Shaping a minibinder for a mycobacterial FMN reductase-like domain

Our target is an NADPH-dependent FMN reductase-like domain-containing protein from Mycobacteriaceae: MKVAIVCGNPKAGSRTLAAARALSSRLADDADITVIELSDFAAELFDWTSERVAAAKRQVLASDVAVVASPTFKASYTGMLKAFLDHFEAGELRGIFAVPFMTIGSDKHYLAAETQLRPVLVELGATVATESCCISMAQLADLDEVVYGWLERNSHGVRIFAVMTTVEKH

We start from this 67-residue minibinder: GVENIKEDLRKYIAEGGVAYALKKANELLKEPGKYSKDEKKKIKSDGFEVLQEHPEEVDKLYKKLYN

Structure prediction before any mutation:
Amino acid sequence: MKVAIVCGNPKAGSRTLAAARALSSRLADDADITVIELSDFAAELFDWTSERVAAAKRQVLASDVAVVASPTFKASYTGMLKAFLDHFEAGELRGIFAVPFMTIGSDKHYLAAETQLRPVLVELGATVATESCCISMAQLADLDEVVYGWLERNSHGVRIFAVMTTVEKH
Amino acid sequence: GVENIKEDLRKYIAEGGVAYALKKANELLKEPGKYSKDEKKKIKSDGFEVLQEHPEEVDKLYKKLYN
């Protein structure tokens, strides 16, 4: 299973990325994770001729699952993440499973991933087979337990694409 | 072709179950030159929708593959 993590945090190596990796590594025993840190090429996100942006797009398009991860800024995902997502045509993510993933600083934003990020990923054509994953700063202390709980609640959706990708390989 | 893929997948499930249907879909996806990139994406997307209709068989296949 090929998993791309797209991280829209303004700093590389963020706690948001660490949490997204913890989820991604547990999606399947054979998860092959590629990390796309948008902050590494943030200055190029408004350059439609950028090769680094085009290469990042190809990594997402070559994946089975895209974990699209952001901290919460102004009750939503980051503007940097939106700038990257704008490089995809509507419907271009067809055939890719997406997991909308956000870290929150306040419980009032527990629906941010579901109401703000998921609609964009669906517009781009991704299949969102699970709840959006929303992790508070307080929950980061118990990350393994939080991730296990999310996987258990979403086991049906995870199992469908796990069997689809495993049979595809064989 | 691909406009009828959900119906074809449901027929394969009726014939041999979810495992058989996924094997048939994979054979289609690997056939050189048969489907465009966009058509392959539709086959995957439609496959997901059809498999949502068969949760017990999906769980059984998952356990067989991961146990």

The site on the target is a helix running through His156, Arg159, Ile160, Val163, Met164 and Glu168. Beside it lie Phe97 on a strand, and loops carrying Glu92, Arg94, Gly95 and Thr127. The binder faces this surface with its second, third and fourth helices.

Every structure and binding effect here is computed, and none is measured. At each step we compare a variant with the incumbent, the best design so far.

We begin with F48Q, and swapping it in is predicted to leave a far stronger binder. Phe48, on the binder's third helix, rests against the target's Phe97, Thr127, Ala129, Ile160 and Met164. Glutamine gives up Ala129 and Ile160 but adds hydrogen bonds to Thr127 and the backbone of Gly95. This spot borders polar loops, which an amide can probably satisfy better than a phenyl ring. The variant becomes the incumbent.

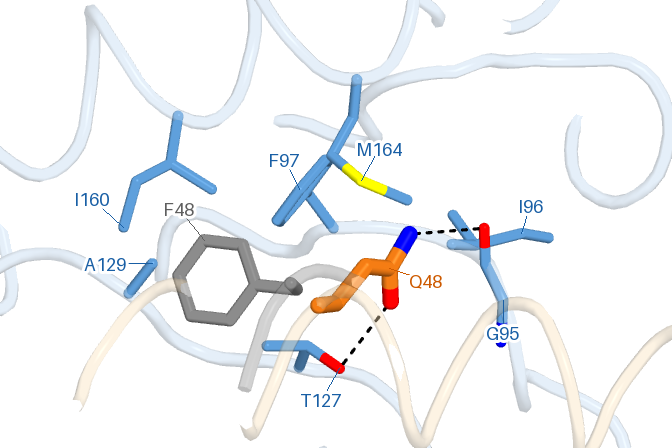
F48Q near the target's Gly95, Phe97, Thr127 and Met164, with the old side chain gray, the new one orange and target residues blue. Here and below, any dashes link polar atoms that lie close in one sampled model; the description keeps to bonds found in a majority of the models.

Carrying L29D, K30R, P55A and D59Y, the modelled complex appears far less stable than the incumbent, with no reliable placement of the binder. In the incumbent, Asp59 forms a salt bridge with the target's Arg159, Pro55 leans on His156, and Lys30 bonds to the His170 backbone. Tyrosine cannot keep that charge pair, but any of the changes could contribute.

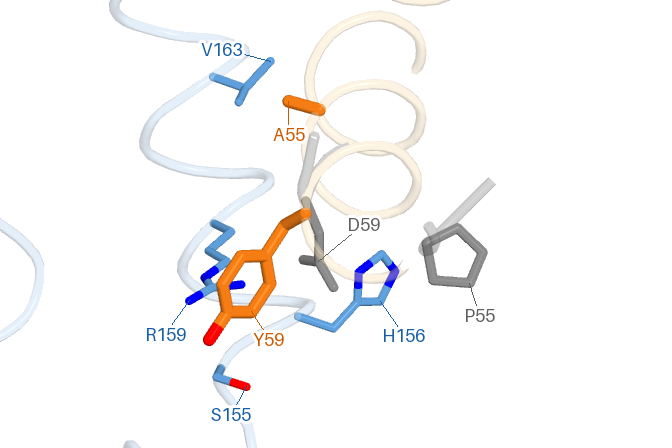
D59Y and P55A, overlaid on the earlier pose, near the target's His156 and Arg159.

L51G makes predicted binding much weaker. Leu51, on the binder's third helix, covers the target's Ile160 and Met164, and without it no convincing complex emerges. Glycine presumably leaves that hydrophobic patch bare, and may loosen the helix too.

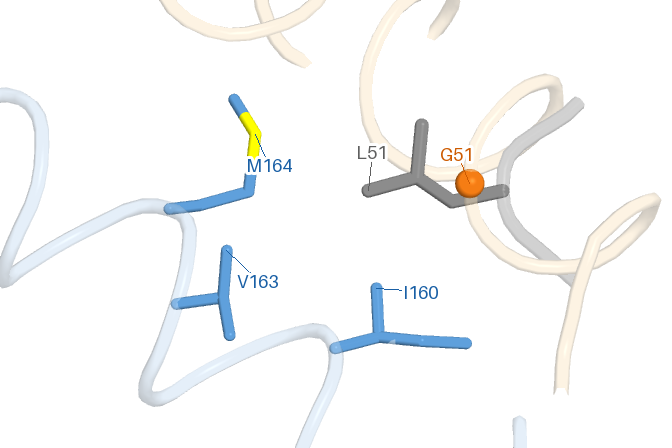
L51G beside the target's Ile160, Val163 and Met164.

Swapping in N26G, K41D, S45E and K63R is expected to leave a far weaker binder, whose position is uncertain. Beforehand, the binder's Lys41 bonds to the target's Glu92 backbone, Lys41 and Ser45 touch Arg94, and Asn26 bonds to the Val167 backbone. New acids near Glu92 may be unwelcome, though we cannot separate the changes.

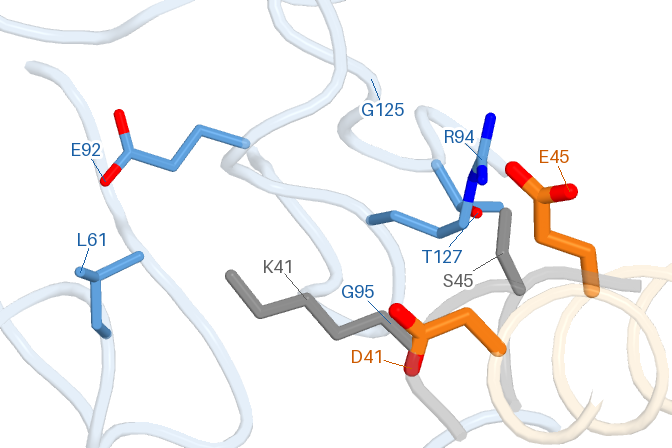
K41D and S45E near the target's Glu92, Arg94 and Gly95.

With L22F, K30N, K41Q and S45Q, the computed complex looks much less stable. The binder's Asn30 loses lysine's bond to the target's His170. Yet Gln41 keeps the old contacts, Gln45 adds a bond to the Gly125 backbone, and Phe22 reaches Met164. The contacts do not readily explain so large a drop.

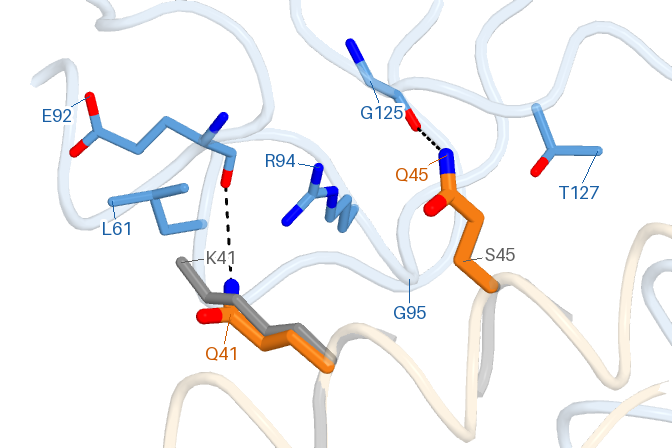
S45Q and K41Q near the target's Glu92, Arg94 and Gly125.

Y62I makes modelled binding far weaker. Tyr62, on the binder's fourth helix, lies across the target's Arg159, Ala162 and Val163. Isoleucine yields no dependable arrangement, which suggests that a short, branched side chain cannot replace the broad ring.

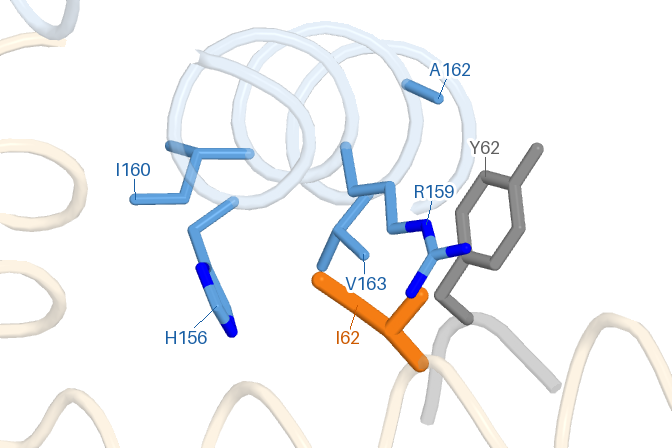
Y62I beside the target's Arg159, Ala162 and Val163.

Introducing K41R, S45A, Q48G and Y66F gives a binder predicted to be much weaker. Its Arg41 does what lysine did, but Ala45 only grazes the target's Arg94, and Phe66 loses the hydrogen bond to Thr166. Gly48 gives up glutamine's hydrogen bonds and nearly all its packing, making it a likely culprit, though not an isolated one.

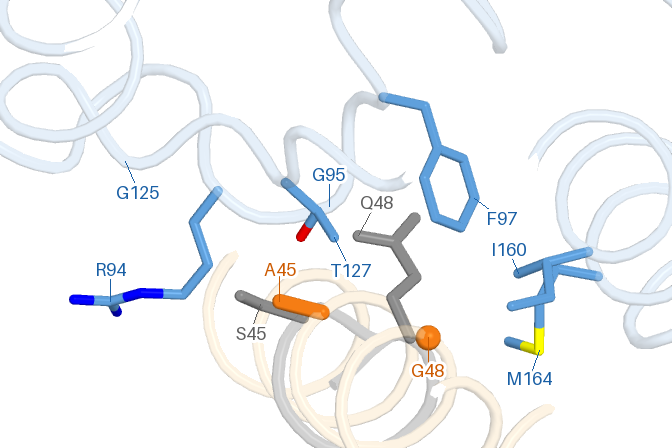
Q48G and S45A near the target's Arg94, Gly95, Phe97 and Thr127.

Carrying L29V, K30D, Q48F and D59T, the complex appears far less stable in the prediction. Restoring the binder's Phe48 removes the bonds to the target's Gly95 and Thr127, consistent with our first step. Asp30 also lets go of His170, and Thr59 offers Arg159 a hydrogen bond in place of a salt bridge, so the blame may be shared.

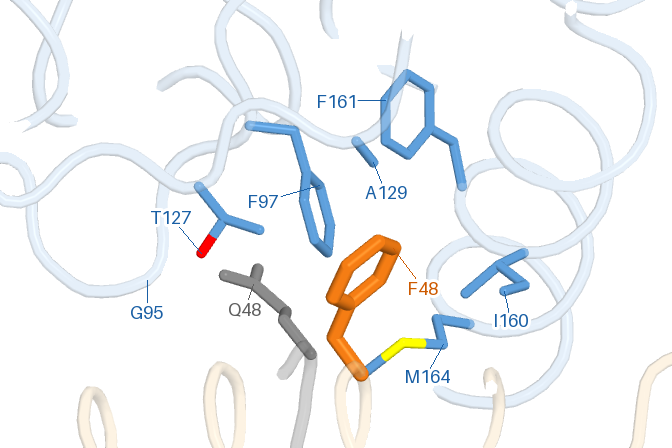
Q48F among the target's Gly95, Phe97, Thr127 and Met164.

P55Y makes computed binding much weaker, and the binder finds no trustworthy position. Pro55, early in its fourth helix, sits against the target's His156. Tyrosine may be too bulky there, or proline may be needed to shape the helix.

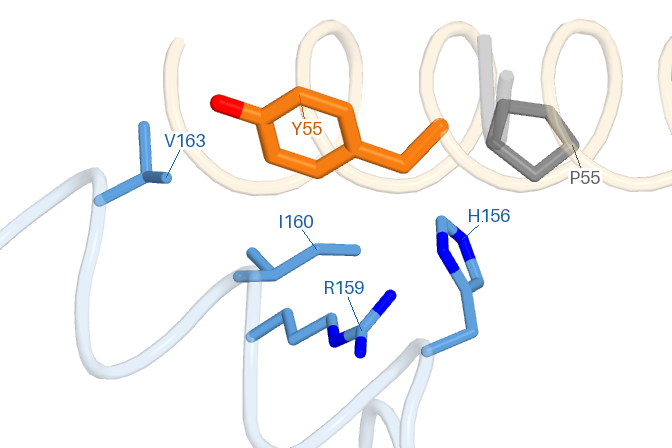
P55Y, overlaid on the earlier pose, near the target's His156, Arg159 and Ile160.

Swapping in L22F and L61M should leave a weaker binder, by prediction. Its Phe22 keeps the target's Val167 and adds Met164, while Met61 keeps Val163 and adds Val167. These extra contacts bring no benefit, for reasons that are not apparent.

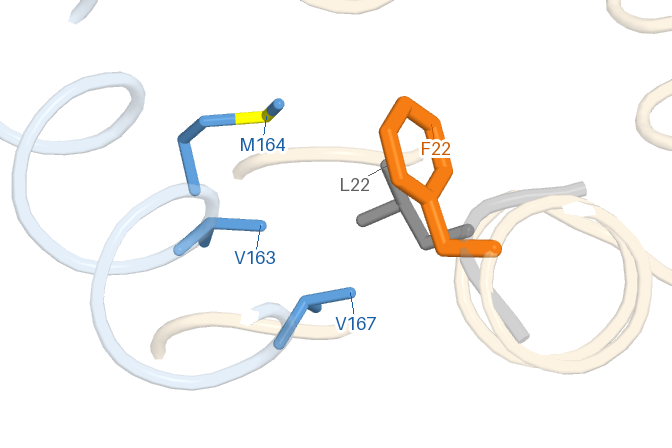
L22F beside the target's Val163, Met164 and Val167.

With K30F, K41R, L51I and V58E, the predicted complex is far less stable, and its geometry is unresolved. In the incumbent, Leu51 and Val58 both touch the target's Ile160. Putting a charge there while reshaping the leucine could spoil the hydrophobic fit, and Phe30 cannot make lysine's bond to the target's His170.

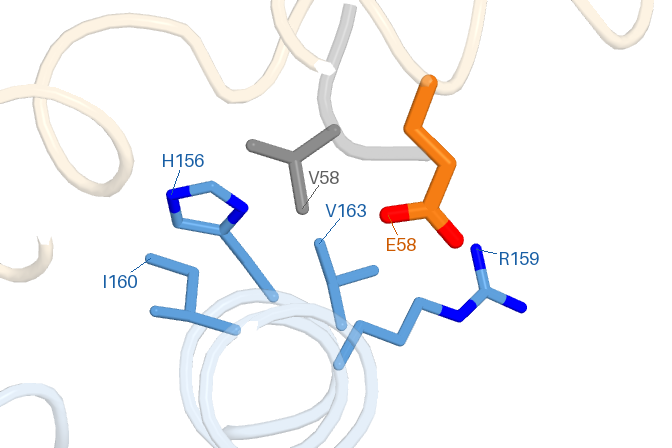
V58E, overlaid on the earlier pose, near the target's His156, Arg159 and Ile160.

K44E makes predicted binding weaker. Lys44, on the binder's third helix, forms a salt bridge with the target's Glu168 and bonds to the Gly95 backbone. Glutamate loses both and sets one negative charge beside another, which plausibly explains the decline.

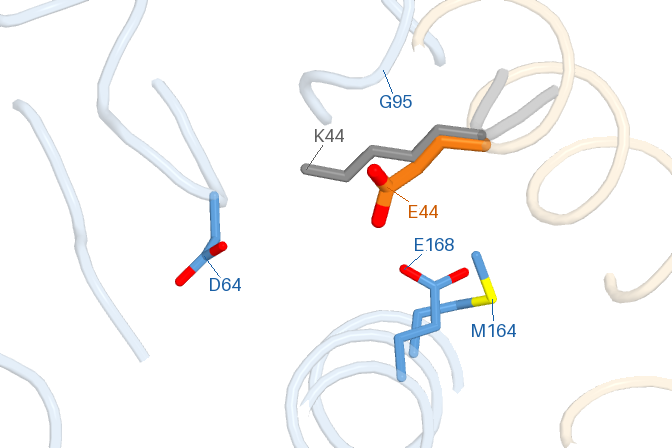
K44E near the target's Gly95 and Glu168.

Introducing L22R, G47V, D59F and Y66A is expected to leave a much weaker binder, with no credible docking. Arg22 brings charge to a position facing the target's hydrophobic Val167, Phe59 cannot pair with Arg159, and Ala66 removes the ring beside Ala162 and Thr166. Any of these might matter, as might valine at position 47, next to Met164.

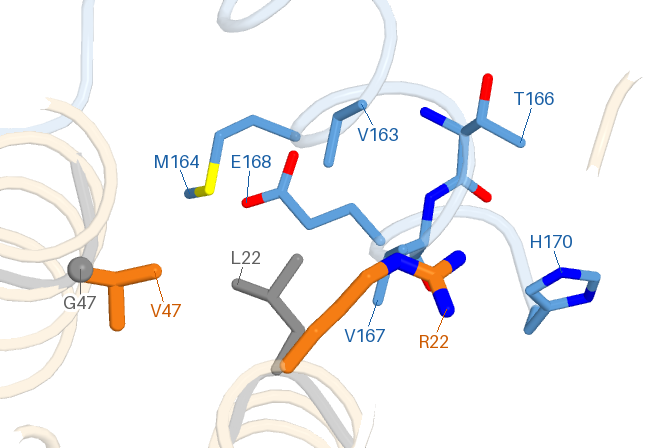
L22R and G47V, overlaid on the earlier pose, near the target's Met164 and Val167.

Carrying L29M and Q52I, the modelled complex appears more stable than the incumbent. Position 29, on the binder's second helix, has no lasting target contact before or after. Ile52 touches the target's Ala129 and Ile160, just as glutamine did, and a nonpolar side chain may suit those partners better. We cannot divide the credit, and both changes join the incumbent.

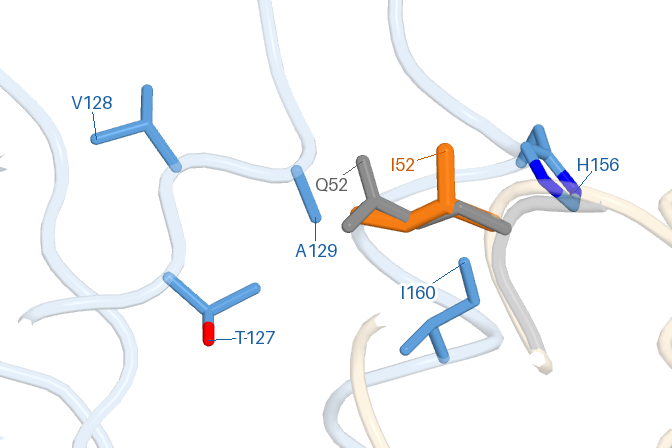
Q52I beside the target's Ala129 and Ile160.

Together, A25F, N26K, G47M and Y66F make predicted binding stronger. The binder's Phe25 reaches the target's Met164 and Val167, which alanine did not, and Met47 settles against Met164, which glycine only brushed. Lys26 rests on Val167 and bonds to the His170 backbone. Phe66 stays against Ala162 but loses tyrosine's hydrogen bonds. Fuller hydrophobic cover may outweigh that loss, and all four changes are carried forward.

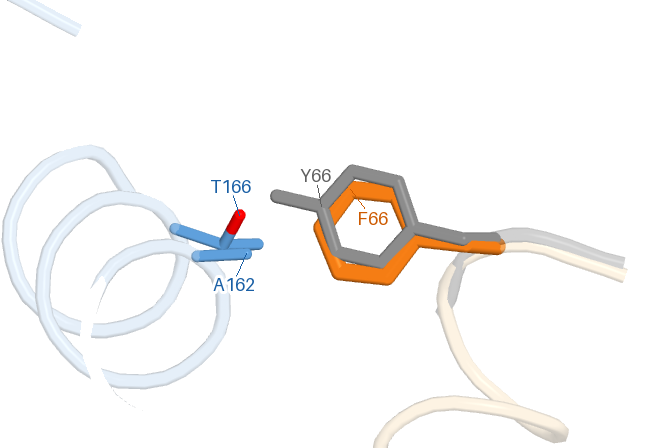
Y66F beside the target's Ala162 and Thr166.

Swapping in K42H and Q48Y is predicted to leave a far weaker binder. Its His42 makes firmer contact with the target's Arg94, and Tyr48 reaches Ile160 and Phe161, but the bonds to Gly95 and Thr127 disappear. Although the changes come together, this fits what we saw with phenylalanine and glycine at position 48.

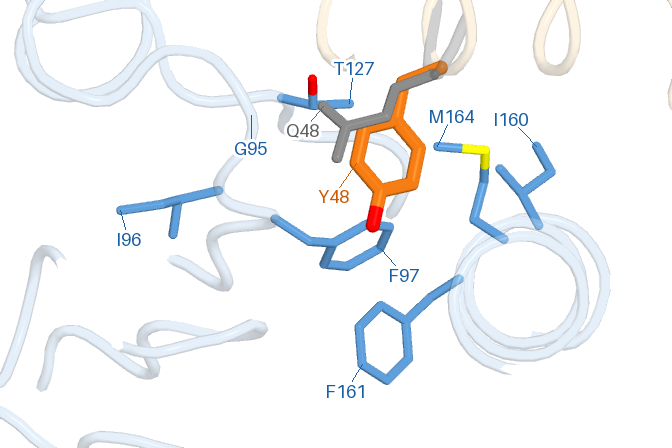
Q48Y among the target's Gly95, Phe97, Thr127 and Phe161.

The best design overall therefore carries A25F, N26K, L29M, G47M, F48Q, Q52I and Y66F. It is predicted to bind far better than the start, with a confidently modelled interface.

Here is its sequence: GVENIKEDLRKYIAEGGVAYALKKFKELMKEPGKYSKDEKKKIKSDMQEVLIEHPEEVDKLYKKLFN

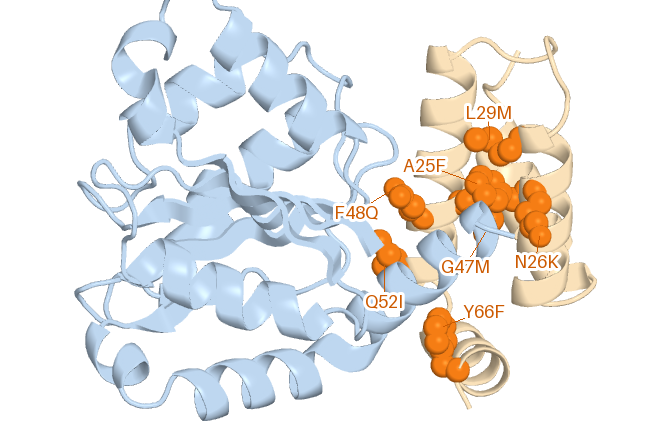
The final complex, with the target pale blue, the binder pale orange and side chains that differ from the start as orange spheres.

So what does this target want? The predictions favor glutamine at binder position 48, bonding to the target's Gly95 and Thr127, next to nonpolar cover for the target's Ile160, Val163, Met164 and Val167. The binder's Leu51 and Tyr62 have the clearest support in that role, while Phe25, Met47 and Ile52 arrived only in combinations. Around the edge, the predictions favor the binder's Lys44 facing the target's Glu168, Pro55 against His156 and, less certainly, Asp59 facing Arg159.

They disfavor an aromatic ring at binder position 48, an acid at 44, tyrosine at 55, and trimming 51 to glycine or 62 to isoleucine. Extra contacts alone do not ensure better predicted binding, so match each side chain to the chemistry it faces.